Q: Which surface of the target does this nanobody cover? The target is the rRNA maturation RNase YbeY from Candidatus Chisholmbacteria.

Target sequence: MVKIVIRAEARFPVNRDRVRGAVGKVVDEYGVKEAVVNVIVVGKRQMAKLNRQWLGREGATDVLSFPLEDVESRESSQAGFVYPPDLPLMLGDVVVCWPEAIKQAAERNVLVDDEVAMLVEHGLRHLLGEHHD

Starting nanobody: EVQLQASGGGLVQPGGSLRLSCAASGIDVSNAIMSWYRQAPGKQREVVATILQGRGTIYQDSVEGRFTISRDMAKNTVYLQMNSLKPEDTAVYFCNADGYEGDHEEYWGQGTQVTVSS

Here is the predicted structure of the unmutated complex.
């Protein structure tokens, strides 16, 4: 089972079912059966802080991904130690900037819920691609 | 109203360990981006570790594998476990809470001195 943790301030009316659907789609594409995925919806200031402090970029961006652990490192650790097959994979955090999602939805003439879903899919593919490709 | 009380600094020999604590009041540590920063003499303040509202943690390259950020929600406290300390870790360490509701306020604790010297 994939567990999806969504954290958003009350002022961001995130469609949680749409986000869960987006996560489910991507984890199914990658064949992930057990995982914990965190989706964090933030404002422009918090995103700009994360972007500047951890990526050296100025301003807010639409989505960032922060892996919880290195799958390659985990596979190396597994060389001498076997994890139970039913333990969930802790993928990390997908951080979405709500104001940037609104701006991009308007620019692309799509619903905000669909834009947020696309950003979540993109961020999660980055997490999974870094660990599987 | 928001208060962050950082503690746990001290003098330690290279290779030693310290655990910093940041006790928060007026803010819920599980609903904020919590970070540890440090400022060495003559240097700019730099972020060392961040724990996101979820479970995500991010570390400065120079401390990854040696430092661990965590939180205890029952005590509303964030920790920085510092192992294998080196002289270049010498700095004043600051707790930071990047607020959550309303107008997104950032809060700073008082610094706690960490000195790594033989």
């Amino acid at each position: 089972m994939v567990k999806i943790v969504i954290r958003a301030e009350a002022r961001f009316p995130v469609n949680r079912d749409r986000v869960r659907g987006a996560v489910g789609k991507v984890v199914d594409e990658y064949g992930v059966k057990e995982a914990v995925v965190n989706v964090i919806v933030v404002g422009k200031r918090q995103m700009a802080k994360l972007n500047r402090q951890w990526l050296g970029r100025e301003g807010a961006t639409d989505v960032l991904s922060f892996p919880l652990e290195d799958v390659e490192s985990r596979e190396s650790s597994q060389a001498g130690f076997v994890y139970p097959p039913d333990l969930p994979l802790m993928l990390g955090d997908v951080v979405v900037c709500w104001p940037e999602a609104i701006k991009q939805a308007a620019e692309r003439n799509v619903l905000v819920d669909d834009e947020v879903a696309m950003l979540v899919e993109h961020g999660l593919r980055h997490l999974l691609g870094e660990h599987h490709d | 109203e928001v208060q962050l009380q950082a503690s746990g600094g001290g003098l330690v020999q290279p290779g030693g360990s310290l655990r910093l604590s940041c006790a928060a009041s007026g803010i819920d540590v599980s609903n904020a981006i919590m970070s540890w920063y440090r400022q060495a003499p003559g240097k700019q303040r730099e972020v060392v570790a961040t724990i996101l509202q979820g479970r995500g943690t991010i570390y400065q390259d120079s401390v990854e594998g040696r430092f661990t950020i965590s939180r205890d929600m029952a005590k509303n406290t964030v920790y920085l476990q510092m192992n294998s300390l080196k002289p270049e870790d010498t700095a004043v360490y600051f707790c930071n809470a990047d607020g959550y509701e309303g107008d997104h306020e950032e809060y700073w604790g008082q610094g706690t001195q960490v000195t790594v010297s033989s």

A: It covers a target helix bearing Arg45, Gln46, Lys49, Leu50, Gln53 and Trp54, and neighbouring strands bearing Arg7, Ile40, Phe66 and Asp93. Numbering is sequential along each chain, without an antibody scheme. None of these binders has been made or tested; structures and binding outcomes alike are predictions.

Q: Take the starting design as the template, the best so far. Assume Leu52Asn and Gly54Lys are introduced. Is binding predicted to drop?

A: Yes, steeply. In the template's CDR2, Leu52 rests against target Ile40, Leu50, Phe66 and Asp93, while Gly54 grazes the strands. The variant has no reliable pose, but asparagine plausibly suits this largely hydrophobic patch poorly, and lysine may crowd target Arg7.

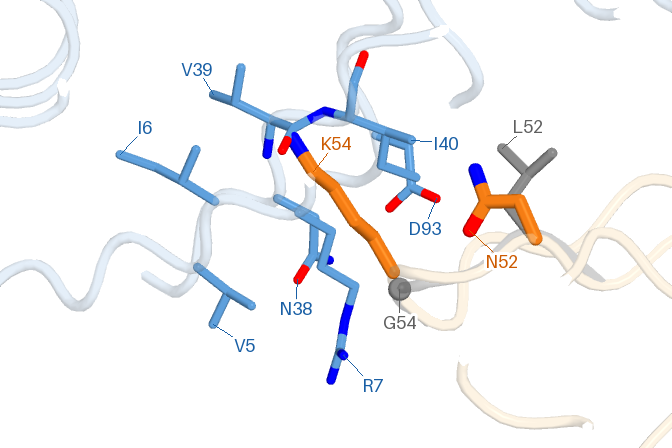
Leu52Asn and Gly54Lys overlaid on the template's pose near target Arg7, Ile40 and Asp93, with old side chains gray, new ones orange and target residues blue. These views use one predicted model apiece and draw its polar contacts as dashes; some don't hold up in repeat predictions, and the text doesn't count them.

Q: Do Asp98Trp and Glu106Tyr strengthen the binder's hold?

A: No, predicted binding gets weaker. In CDR3, Asp98 forms salt bridges with target Arg45 and Lys49, and Glu106 also pairs with that lysine. The new contacts are uncertain, but neutral aromatic rings cannot supply those charges.

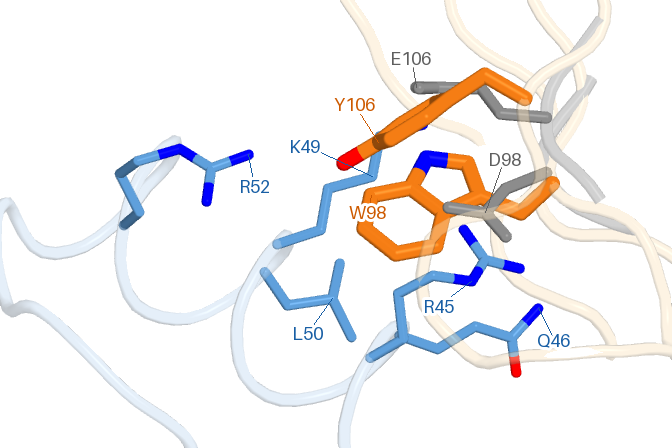
Asp98Trp and Glu106Tyr overlaid on the template's pose near target Arg45, Gln46 and Lys49.

Q: Relative to the template, is the variant with Asp98Ile and Tyr100Arg tighter or looser?

A: Much looser in the prediction, with no dependable placement. Binder Tyr100 only brushes target Glu9, so the likelier cost is losing Asp98's salt bridges and its side-chain hydrogen bond to target Gln46, though the effects cannot be separated.

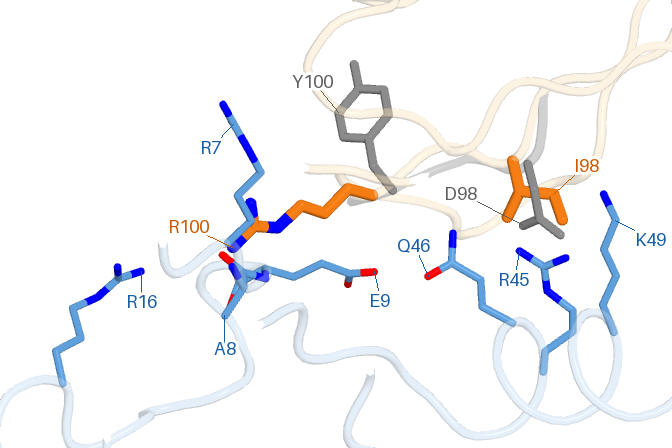
Asp98Ile and Tyr100Arg overlaid on the template's pose near target Glu9, Arg45 and Lys49.

Q: Will Thr50Val and Gly102Leu let the binder engage more strongly?

A: No, it is predicted to engage less strongly, and its pose is unclear. CDR2's Thr50 lies against target Trp54 and hydrogen-bonds to it; valine has a similar shape but no hydroxyl. CDR3's Gly102 skims target Glu9 and Arg11, where leucine may fit poorly.

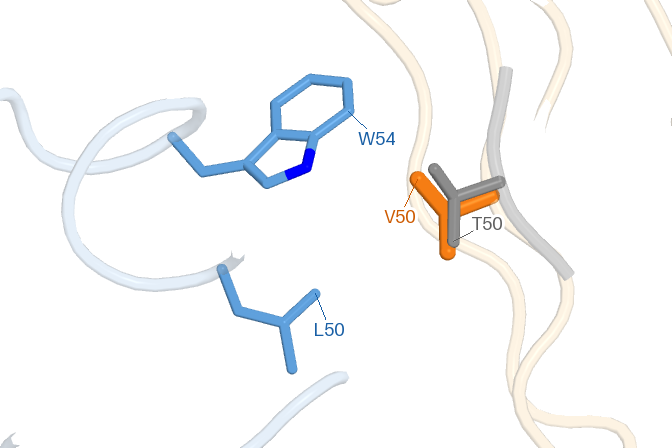
Thr50Val beside target Leu50 and Trp54.

Q: Do Gly56His and Glu105Gln strengthen or weaken the complex?

A: They weaken the modelled complex and leave its arrangement uncertain. The backbone of CDR2's Gly56 hydrogen-bonds to target Asp93, an approach that histidine might obstruct. CDR3's Glu105 has only a glancing contact with target Arg45.

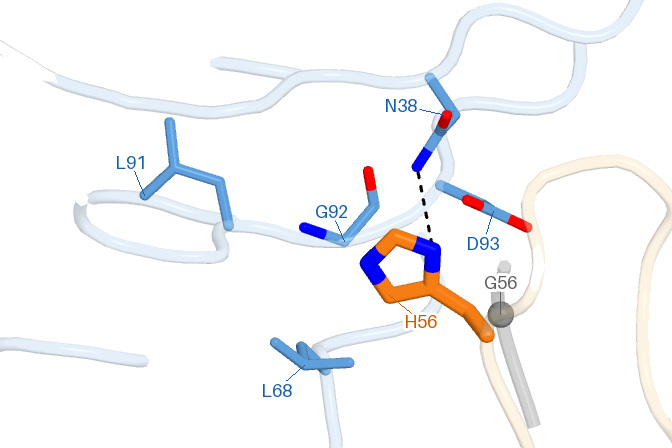
Gly56His near target Leu68, Gly92 and Asp93.

Q: For binding, is Asp98Gln with Glu105Gln an upgrade or a downgrade?

A: A large predicted downgrade, without a trustworthy pose. Glutamine can still hydrogen-bond, but both replacements remove negative charge near target Arg45, suggesting that polarity alone is insufficient beside this basic helix.

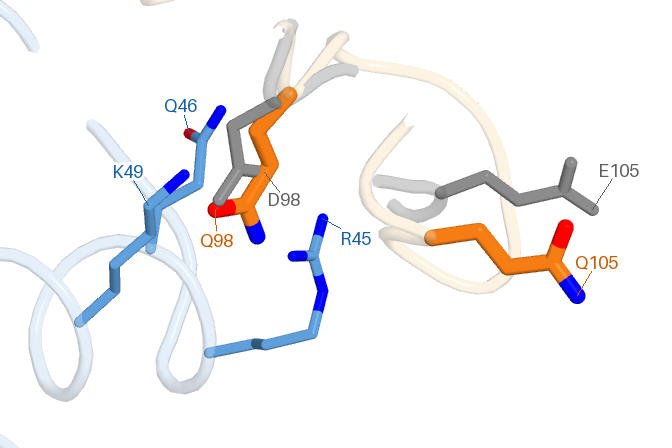
Asp98Gln and Glu105Gln overlaid on the template's pose near target Arg45, Gln46 and Lys49.

Q: Suppose Asp98Glu and His104Glu go in. Is binding predicted to drop?

A: Yes, it is. Binder His104 bonds to target Arg45 through its backbone, and the variant's contacts are unresolved. Glutamate at 98 keeps the charge but reaches farther, so aspartate's length may matter too, unless His104Glu accounts for the loss.

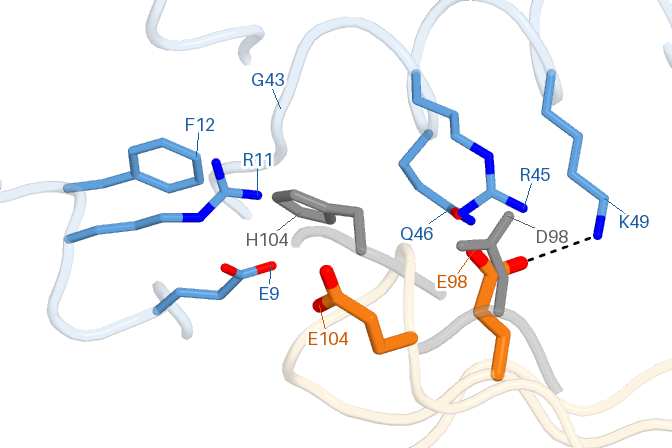
Asp98Glu and His104Glu near target Glu9, Arg45 and Lys49.

Q: Do Gln53Leu and Gly99His give the binder a firmer hold?

A: No, computed binding weakens, and no clear pose emerges. In the template, CDR2's Gln53 touches target Ile40 and makes a backbone hydrogen bond with target Arg7, while CDR3's Gly99 makes one with target Gln46. Either replacement could disturb these close approaches.

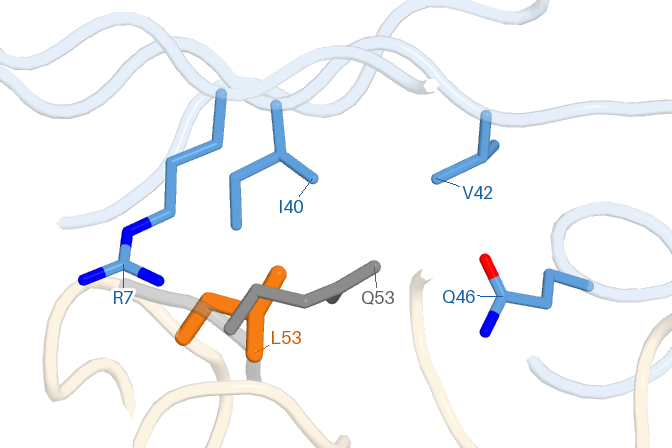
Binder Gln53Leu near target Arg7, Ile40 and Val42.

Q: Against the template, is the variant with Gln53Pro and Tyr100Leu tighter or looser?

A: Far tighter, as predicted, and it becomes the template. Binder Pro53 gives up the hydrogen bond but nestles against target Arg7 and Ile40. Leu100 also reaches that isoleucine, whereas tyrosine hardly met the target.

New hydrogen bonds join binder Gly54, Thr57 and Tyr59 to target Asp93, Pro67 and Glu69, respectively, although some contacts with target Gln46 and Leu50 disappear. Proline may hold CDR2 in a favorable shape while leucine covers hydrophobic surface, but the credit belongs to the pair.

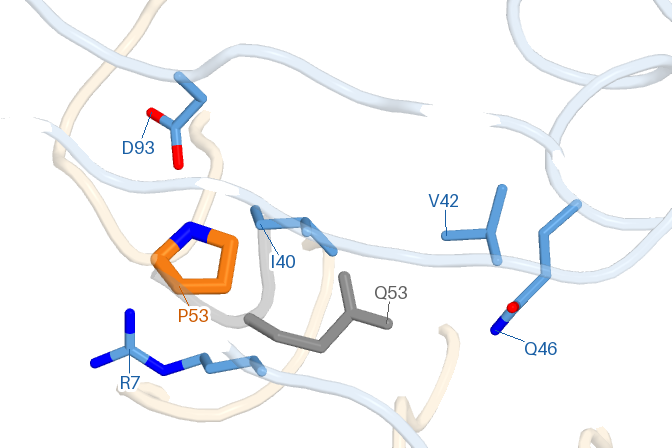
Binder Gln53Pro near target Arg7, Ile40 and Asp93.

Q: Will Ile58Lys and Glu106Asp make the binder engage more strongly?

A: Yes, predicted binding improves, and both join the template. In CDR2, Lys58 lies against target Trp54 and Phe66 as isoleucine did, presumably using its hydrocarbon stem. The shorter Asp106 retains the salt bridge to target Lys49. Target Glu9 swaps its contacts with binder His104 for a backbone hydrogen bond from Gly102. These modest shifts do not clearly explain the gain.

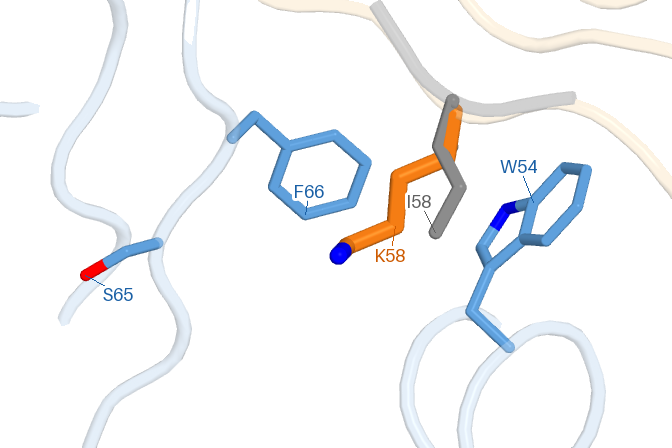
Ile58Lys beside target Trp54, Ser65 and Phe66.

Q: Do Gly56Ala and His104Glu make the complex stronger or weaker?

A: Weaker, by prediction. Both positions keep their backbone hydrogen bonds, and Ala56 even touches target Phe66. However, binder Arg55, Thr57 and Tyr59 lose hydrogen bonds to target Asp93, Pro67 and Glu69, and binder Glu64 comes near the like-charged target Glu69. The added methyl may nudge CDR2 out of place.

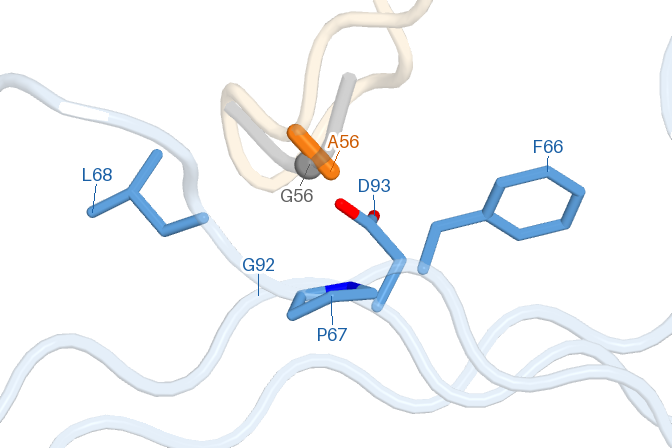
Gly56Ala near target Phe66, Pro67 and Asp93.

Q: Is the variant with Thr57Ser and Gly99Ala an upgrade or a downgrade?

A: A predicted upgrade, and the new template. Ser57 keeps the backbone-to-backbone hydrogen bond with target Pro67, and Ala99 keeps its backbone bond to target Gln46, which binder Ile33 now touches again. Alanine might steady CDR3 without the bulk of the earlier histidine, though serine could also contribute.

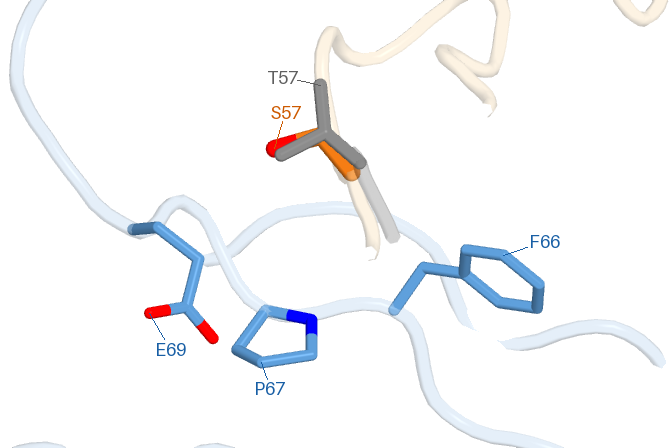
Thr57Ser near target Phe66, Pro67 and Glu69.

Q: Assume Arg55Gly and Gly56Ala are introduced. Is binding expected to fall?

A: Yes, it is predicted to fall. Both positions lose their backbone hydrogen bonds to target Asp93. Gly55 only grazes the target, and although Ala56 meets target Phe66, binder Ile33, Thr50 and Leu52 each lose some packing. Moving the glycine along this turn probably changes its shape.

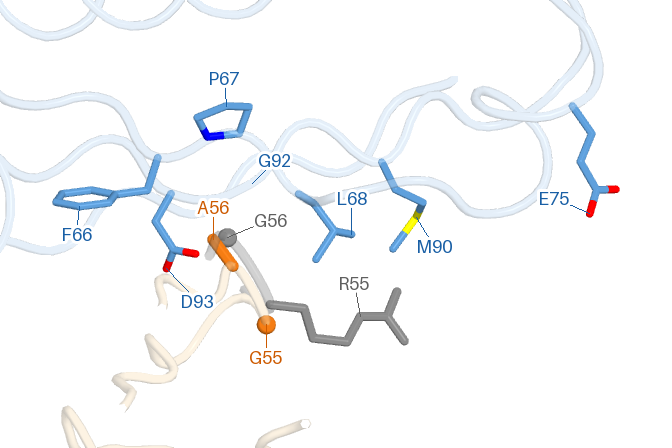
Arg55Gly and Gly56Ala near target Phe66, Leu68 and Asp93.

Q: Do Leu52Phe and Asp103Ala strengthen the hold on the target?

A: No, predicted binding stays roughly level, so the template stands. Phe52 keeps leucine's partners and adds target Leu50 and Val95, but in CDR3, Ala103 forfeits a salt bridge to target Arg45. Gains and losses may cancel.

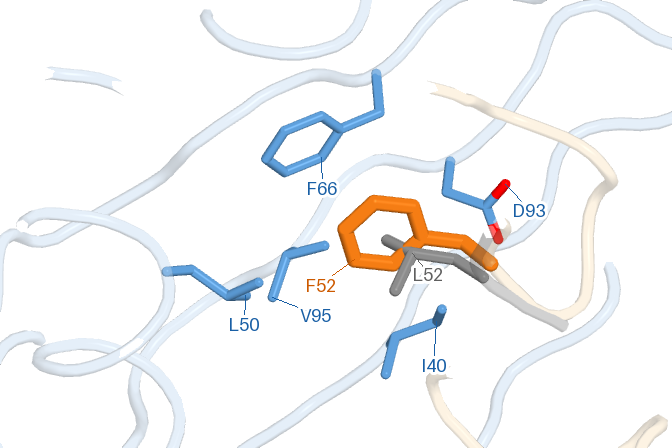
Leu52Phe among target Ile40, Leu50, Phe66 and Val95.

Q: Compared with the template, is the variant with Ile33Leu and Lys58Leu tighter or looser?

A: It is modelled as far looser. CDR1's Leu33 still touches target Gln46 and Leu50. Leu58 still meets target Trp54 and Phe66, but lacks the hydrogen bond that this template's Lys58 makes to target Ser65's backbone. Binder Arg55 also loses its bond to target Asp93, and Thr50 its contact with target Phe66. Lysine's polar tip may matter, though these changes only partly explain so large a drop.

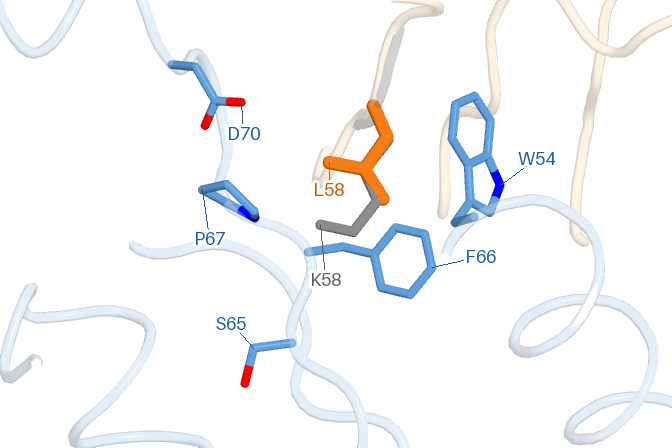
Lys58Leu beside target Trp54, Ser65 and Phe66.

Q: Will Leu100Phe and His104Tyr let the binder engage more strongly?

A: No, less strongly in the prediction. Phe100 stays on target Ile40 but trades target Arg7 for Val42, while Tyr104 keeps the backbone bond to target Arg45. Leucine may fit better than an aromatic ring, but the contacts give no clear cause.

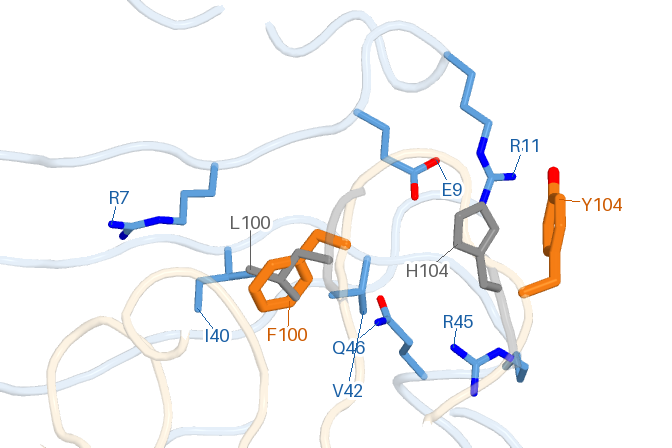
Leu100Phe and His104Tyr near target Arg7, Ile40, Val42 and Arg45.

Q: Which design is best overall?

A: The template carrying Gln53Pro, Thr57Ser, Ile58Lys, Gly99Ala, Tyr100Leu and Glu106Asp. It is predicted to bind far better than the start, with a confidently modelled interface.

Its sequence: EVQLQASGGGLVQPGGSLRLSCAASGIDVSNAIMSWYRQAPGKQREVVATILPGRGSKYQDSVEGRFTISRDMAKNTVYLQMNSLKPEDTAVYFCNADALEGDHEDYWGQGTQVTVSS

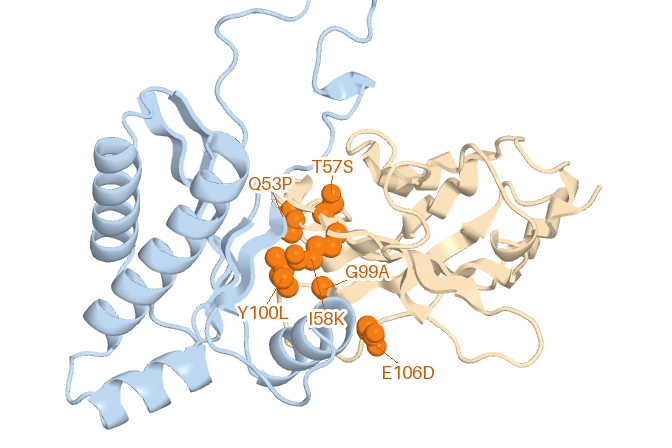
The whole final complex, with the target pale blue, the binder pale orange and side chains that differ from the start as orange spheres.

Q: What does this target want from a binder?

A: Along the helix, the predictions favor acidic side chains: binder Asp98, Asp103 and Asp106 facing target Arg45 and Lys49. Over target Ile40, they favor compact nonpolar ones, Pro53 and Leu100, beside a hydrophobic residue at 52. Around target Trp54 and Phe66, they favor residues that both pack and hydrogen-bond, Thr50 and Lys58. They also favor a CDR2 turn whose backbone, from 54 to 57, reaches target Asp93 and Pro67.

They disfavor replacing binder Asp98, adding a side chain at Gly56, or removing the polar groups at 50 and 58. Because every variant pairs two replacements, each single-position preference remains an inference.